Designing a minibinder against a thioredoxin domain-containing protein

The target is a thioredoxin domain-containing protein from Burkholderiales.

Target sequence: MMITRRHWIASLLLPAMPVPGKTPTFASNFEGAMLQDQEGRPFRLAALAGKSILYNFVYTGCSTVCPMQTRVLAEVQQGLAAKVRDQVHFVSVSLDPRNDSPMVLKAFALRMGADLAHWSFVTGRPSDIERVADQLRLFKATPEARRPDDHATSLWLADREGRLIQRYPGNPPDPARLVSELTQLQTLALPR

Its site spans a strand carrying Ile165, Gln166 and Arg167, a helix carrying Arg177, Glu181, Gln184 and Leu185, the tail from Leu188 to Pro191, and an N-terminal loop around Thr23. The binder is a helical protein of 63 residues.

Starting binder: MLTEKEEAIEYLKYLKKNSIIAFRVLFAEQGVVFSDGDDLDEAILKYAEPISKSPLYKQLKSQ

Modelled complex:
Amino acid sequence: MMITRRHWIASLLLPAMPVPGKTPTFASNFEGAMLQDQEGRPFRLAALAGKSILYNFVYTGCSTVCPMQTRVLAEVQQGLAAKVRDQVHFVSVSLDPRNDSPMVLKAFALRMGADLAHWSFVTGRPSDIERVADQLRLFKATPEARRPDDHATSLWLADREGRLIQRYPGNPPDPARLVSELTQLQTLALPR
Amino acid sequence: MLTEKEEAIEYLKYLKKNSIIAFRVLFAEQGVVFSDGDDLDEAILKYAEPISKSPLYKQLKSQ
């Protein structure tokens, strides 16, 4: 019998030995993945600890949605006050790692106006990306029919502790709302 | 006069109106992520009890 969401949550709250910080993070979906950034360097989400992170998923072969979304996110980045920008990092993960090499991603990012000091464009092993996409339910089609252009366009905001707090529409993104809410998250006095 | 759960419901309704980011962070601690169109009042009723016991909730409320 399928356990209700309430029962499932109660089970998570009741286990005898919770680990400190046991609330799942968005980054945990990438555990075990061998990732690289647009510079060809190993990419580790742990290196971004303490920052708020806005995630999206892209592929460079997209003719309209990914370029538009990425350009709007570059506007968001430029619209942030310097203090907020230093505490916020953007992470764009390729869903087409076979074609989106680090060099291809870097060229795409620069064409879209991204400031790569605070934005990582990430690729990895195809099997790792596929697993992450499955865990996040990024594709609408069944596994057998999936293509890179069949994915959710949502944006995902994680706080400084890595907790996923909001999923935003990304087709199109709302730049004024994103600037405002990223700024509010930065100014909120929360314990670490 | 109010129980801990009832106090949390009132405070969460206040945060919904006045600090939506703090609202969302309290629910994220419970493993809940929101999208546009989600029923926030239903979420308040469902999660007020565990939120009322959270150290983060207690810190925010004391401010």

All structures and binding outcomes here come from computation, and none is measured. Each variant adds substitutions to the best binder so far, called the baseline, and is compared with it.

What happens with L56W and Q63F, near the binder's C-terminus?

Prediction: Affinity falls, and the starting design remains the baseline. Leu56 rests against the target's Pro191, and the larger Trp56 reaches Leu190 as well. Phe63 makes no lasting contact, whereas Gln63 grazes target Ala189. The binder also shifts, so the extra bulk may be hard to accommodate.

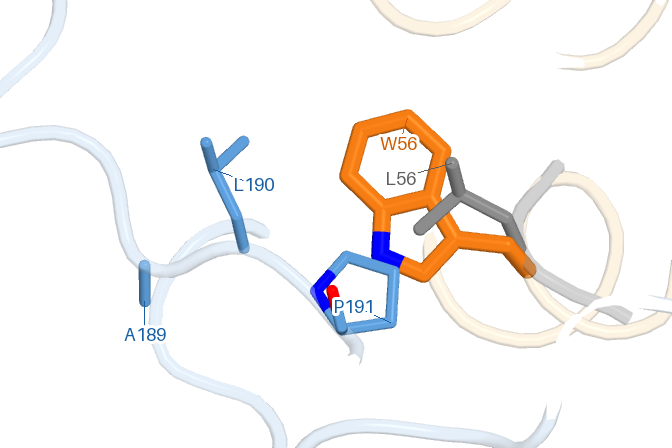
L56W near target Leu190 and Pro191, with the old binder laid onto the new pose, the old side chain gray, the new one orange and target residues blue. Only one of the repeated predictions is pictured each time, with dashes for its possible hydrogen bonds; the discussion ignores those that don't recur across predictions.

How do R24L in helix 2, and G31N and D36N in the following loop, affect binding?

Prediction: Affinity falls sharply, and the complex cannot be placed with confidence. In the baseline, Arg24 hydrogen-bonds to target Gln166 and forms a salt bridge with Glu181, while Asp36 pairs with target Arg177. Neutral replacements cannot form these charge pairs, a likely cause, although replacing the flexible Gly31 could also matter.

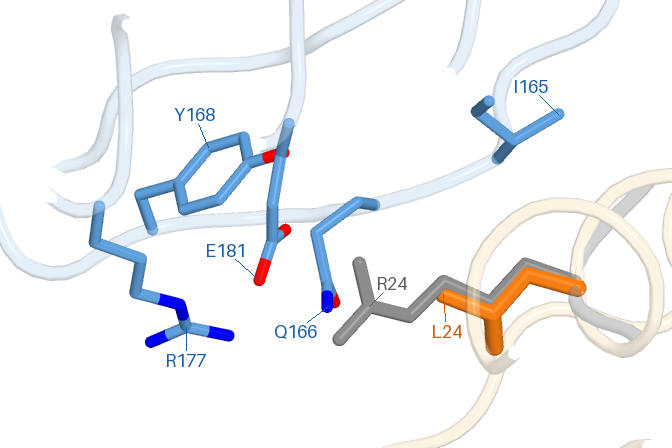
R24L with target Gln166, Arg177 and Glu181.

What follows from I21R, Y47L and L60F, spread over three helices?

Prediction: This variant has lower affinity. Ile21 packs against Glu181, Gln184 and Leu185 on the target helix; Arg21 adds hydrogen bonds to Gln184 but leaves Glu181. Phe60 meets target Leu190, and position 47 stays out of contact. The binder moves and its Ala22 loses target Leu188, which may outweigh the new contacts.

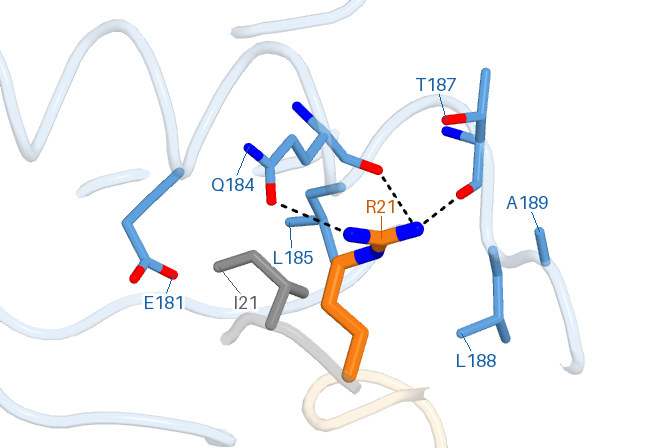
I21R with target Glu181, Gln184 and Leu185.

What is the effect of E42K in helix 3 with Q59F in helix 4?

Prediction: Affinity rises, and both substitutions enter the baseline. Gln59 lies against the target's Pro191, while Phe59 covers Leu190 too. An aromatic ring plausibly suits this nonpolar tail better than an amide does. Position 42 has no steady target contact, but its charge reversal could contribute indirectly.

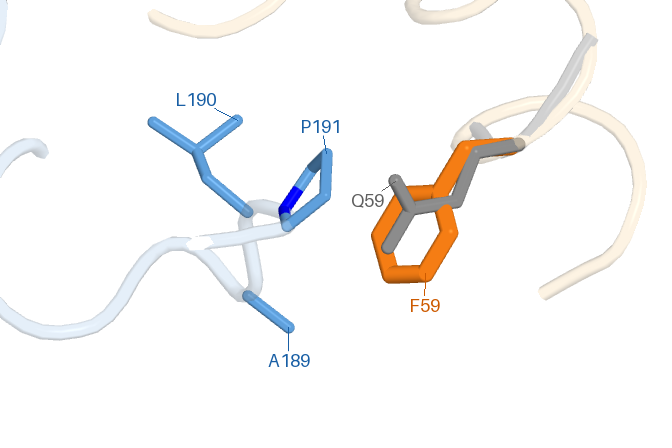
Q59F with target Leu190 and Pro191.

How does the new baseline respond to I21L and F34Y?

Prediction: There is a large fall in affinity. Leu21 touches the same target residues as Ile21. Tyr34 keeps a backbone hydrogen bond to target Gln166 but loses the backbone pairing with Arg167, and the binder's Asp36 leaves target Pro169. The added hydroxyl may disturb how this loop lies along the strand.

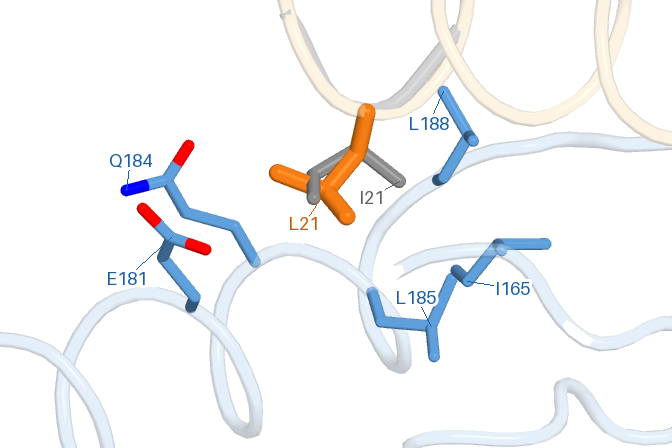
I21L with target Glu181, Gln184 and Leu185, the old binder laid onto the new pose.

What about I20L, I21L and S35N together?

Prediction: Affinity falls. Leu21 adds target Leu188 to its contacts, Leu20 loses a slight touch on target Gln184, and Asn35 hydrogen-bonds to target Arg167 as Ser35 does. Yet the binder's loop loosens: Val33 leaves target Gln166, Phe34 loses its pairing with Arg167, and Asp36 leaves Pro169. Those losses may account for the result.

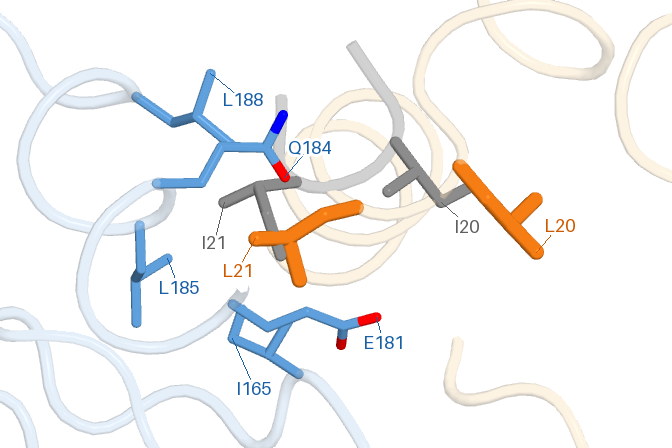
I21L and I20L with target Gln184, Leu185 and Leu188.

Where do I21K, F34L and F59L take the design?

Prediction: Affinity falls steeply, with no reliable arrangement of the complex. Lysine brings a charge to a position beside target Leu185, and leucines replace the aromatic residues at the target's strand and tail. Any of these could be responsible.

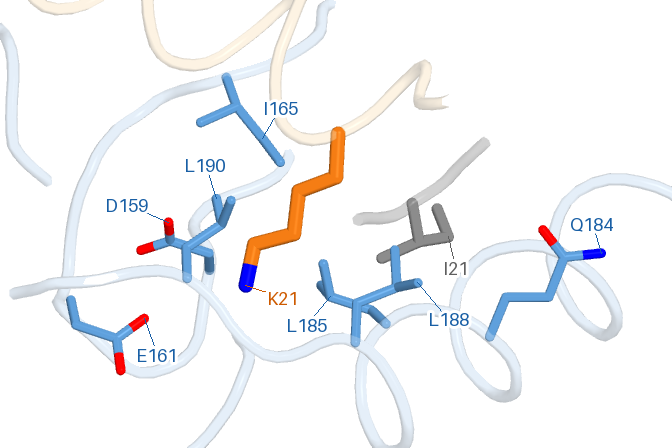
I21K with target Ile165, Leu185 and Leu188.

What comes of E29D, Y47M and L60V?

Prediction: Affinity rises, so all three are carried forward. Asp29 keeps the hydrogen bond that Glu29 makes through its backbone to target Thr23, and gains a salt bridge with target Arg163. The shorter side chain seems to place its charge better. Met47 has no steady contact and Val60 only brushes target Leu190, though neither can be ruled out as a contributor.

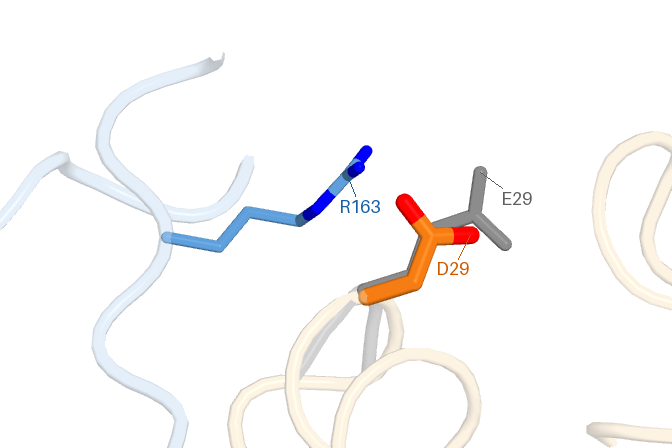
E29D with target Arg163.

How does the binder fare with R24T, Q30N and F34L?

Prediction: Its affinity falls a long way. Thr24 still hydrogen-bonds to target Gln166 but has no salt bridge to Glu181, which suggests that the charge matters. Leu34 preserves the backbone bonds to the target strand, although neighboring Val33 loses target Ile165. Asn30 gives up only a glancing contact with target Thr23.

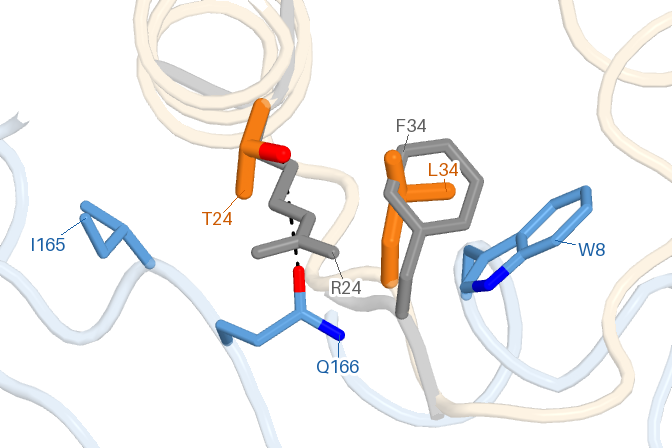
R24T and F34L with target Ile165 and Gln166, the old binder laid onto the new pose.

What do I20K, F34E and S35R do?

Prediction: They bring a steep fall in affinity. Glu34 loses the backbone hydrogen bonds to target Gln166 and Arg167, and neither Lys20 nor Arg35 holds a contact. The binder's Val33 and Asp36 also lose packing. Charged side chains at 34 and 35 may unsettle the loop, with Arg35 possibly repelled by target Arg167.

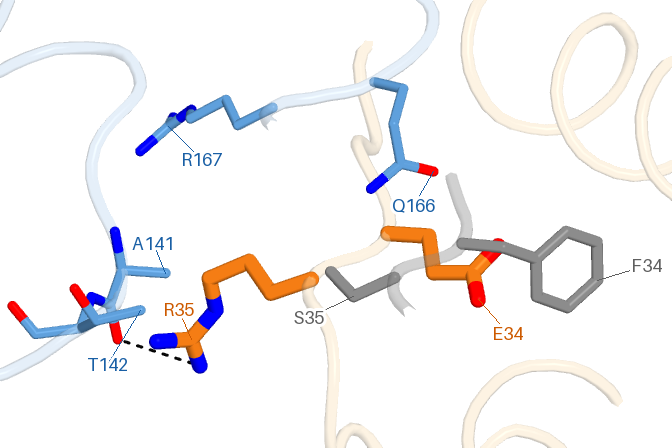
S35R and F34E with target Gln166 and Arg167.

What is the result of I21V, V33N and F59K?

Prediction: Affinity falls. Val21 keeps the partners of Ile21, but Asn33 no longer packs against target Gln166, and Lys59 trades target Leu190 and Pro191 for Arg192. The binder's Val25 also loses Leu190. Asp36 gains a hydrogen bond to target Gln166 as Phe34 loses one. Reduced nonpolar contact is a reasonable explanation.

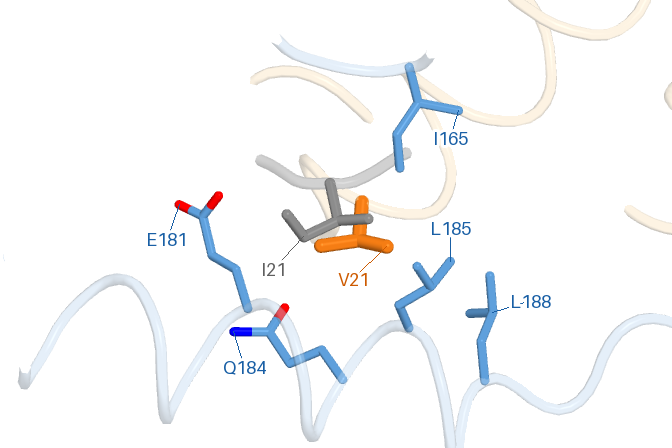
I21V with target Glu181, Gln184 and Leu185.

How do D29Q, L40D and F59E change things?

Prediction: Affinity is much lower. Gln29 loses the salt bridge to target Arg163 and the hydrogen bond to Thr23, and Glu59 retains target Pro191 but not Leu190. These changes undo the contacts gained with earlier substitutions. Asp40 stays away from the target, though replacing a leucine with a charge might strain the binder's fold.

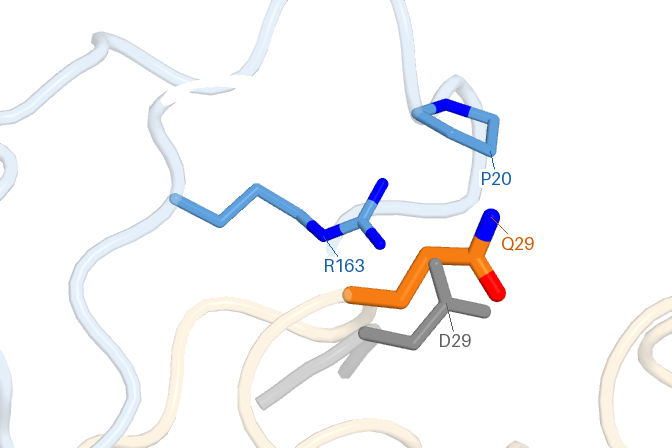
D29Q with target Pro20 and Arg163.

What happens with I21Q, F27H and Q30K, all in helix 2?

Prediction: Affinity rises, and this variant becomes the baseline. Gln21 still packs against target Gln184 and Leu185, but now hydrogen-bonds to the backbone of Glu181 and, through its own backbone, to Gln184. A neutral amide may suit this partly polar surface. His27 makes no steady contact, and Lys30 just grazes target Pro18. The binder shifts and Phe34 loses its bond to target Gln166, so the gain cannot be assigned to Gln21 alone.

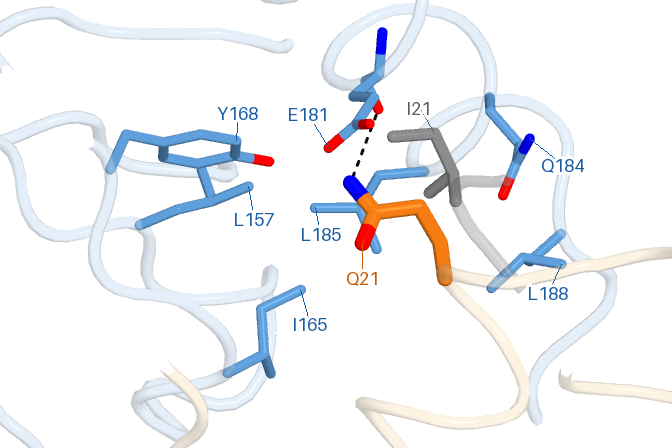
I21Q with target Glu181, Gln184 and Leu185.

What is the outcome of S19Y, I20S and M47Y?

Prediction: Affinity falls heavily. Tyr19 packs against target Gln184 and Leu188, which Ser19 only skims. Ser20 hydrogen-bonds to Gln184, as the backbone of Ile20 does, and Tyr47 brushes target Leu13 instead of Met17. The binder shifts and gains contacts elsewhere, so the contacts do not explain the loss.

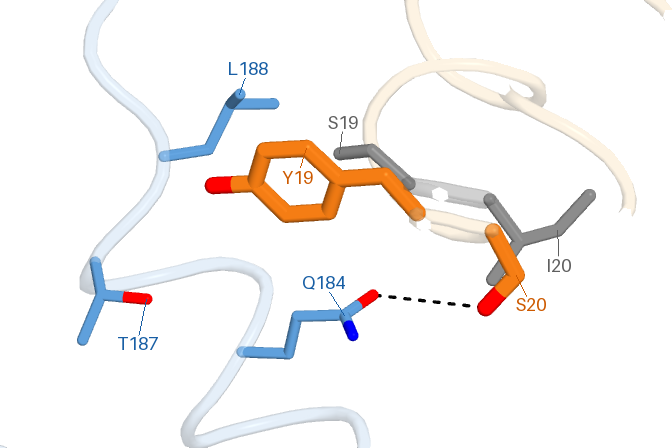
S19Y and I20S with target Gln184, Thr187 and Leu188.

How does the pair R24N and D36S behave?

Prediction: A sharp fall in affinity comes with a complex too uncertain to interpret. Both replacements can form hydrogen bonds, but neither can restore the baseline's salt bridges, Arg24 to target Glu181 and Asp36 to target Arg177. This again points to charge pairing, without separating the two positions.

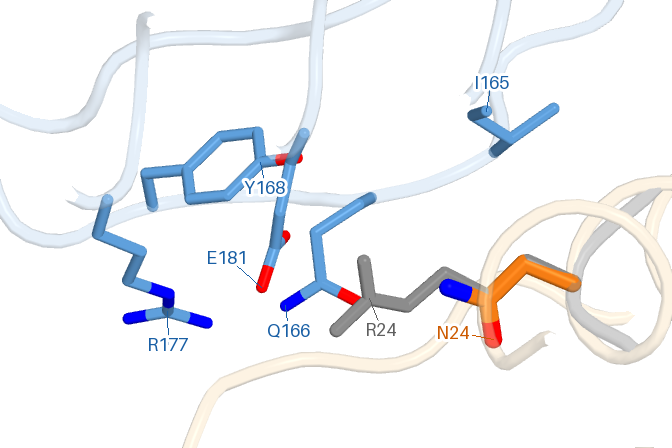
R24N with target Gln166, Arg177 and Glu181, the variant laid onto the earlier design's pose.

The best design overall carries I21Q, F27H, E29D, Q30K, E42K, Y47M, Q59F and L60V. Its predicted affinity is far above that of the start, and its interface is modelled with confidence.

Final binder: MLTEKEEAIEYLKYLKKNSIQAFRVLHADKGVVFSDGDDLDKAILKMAEPISKSPLYKFVKSQ

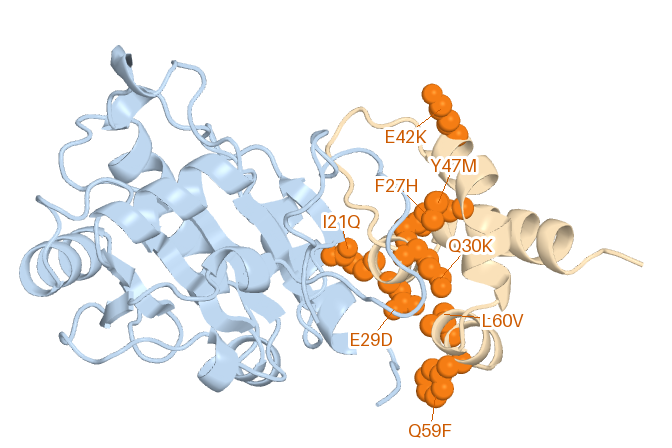
The final complex, with the target pale blue, the binder pale orange and side chains that differ from the start as orange spheres.

Because substitutions come in groups, the lessons for single positions are inferences. The predictions favor charged binder residues that complement the target: Arg24 against Glu181, Asp29 against Arg163, and Asp36 against Arg177. At position 21 they favor glutamine, which both packs against and hydrogen-bonds to the target helix. They also favor nonpolar cover, with the binder's Ala22, Val25 and Ala28 over target Leu188, Leu190 and Ile165, and its Leu56 and aromatic Phe59 on the target's tail.

Along the target strand, the favored binder loop keeps Val33, Phe34 and Ser35, with the backbone of Phe34 paired to Arg167. Every variant replacing Arg24 or Phe34 has much lower predicted affinity, even when backbone bonds survive. The predictions argue against changing those residues, neutralizing the salt bridges, placing a charge at position 21 or 59, or adding bulk at the edge of the site merely to gain contacts.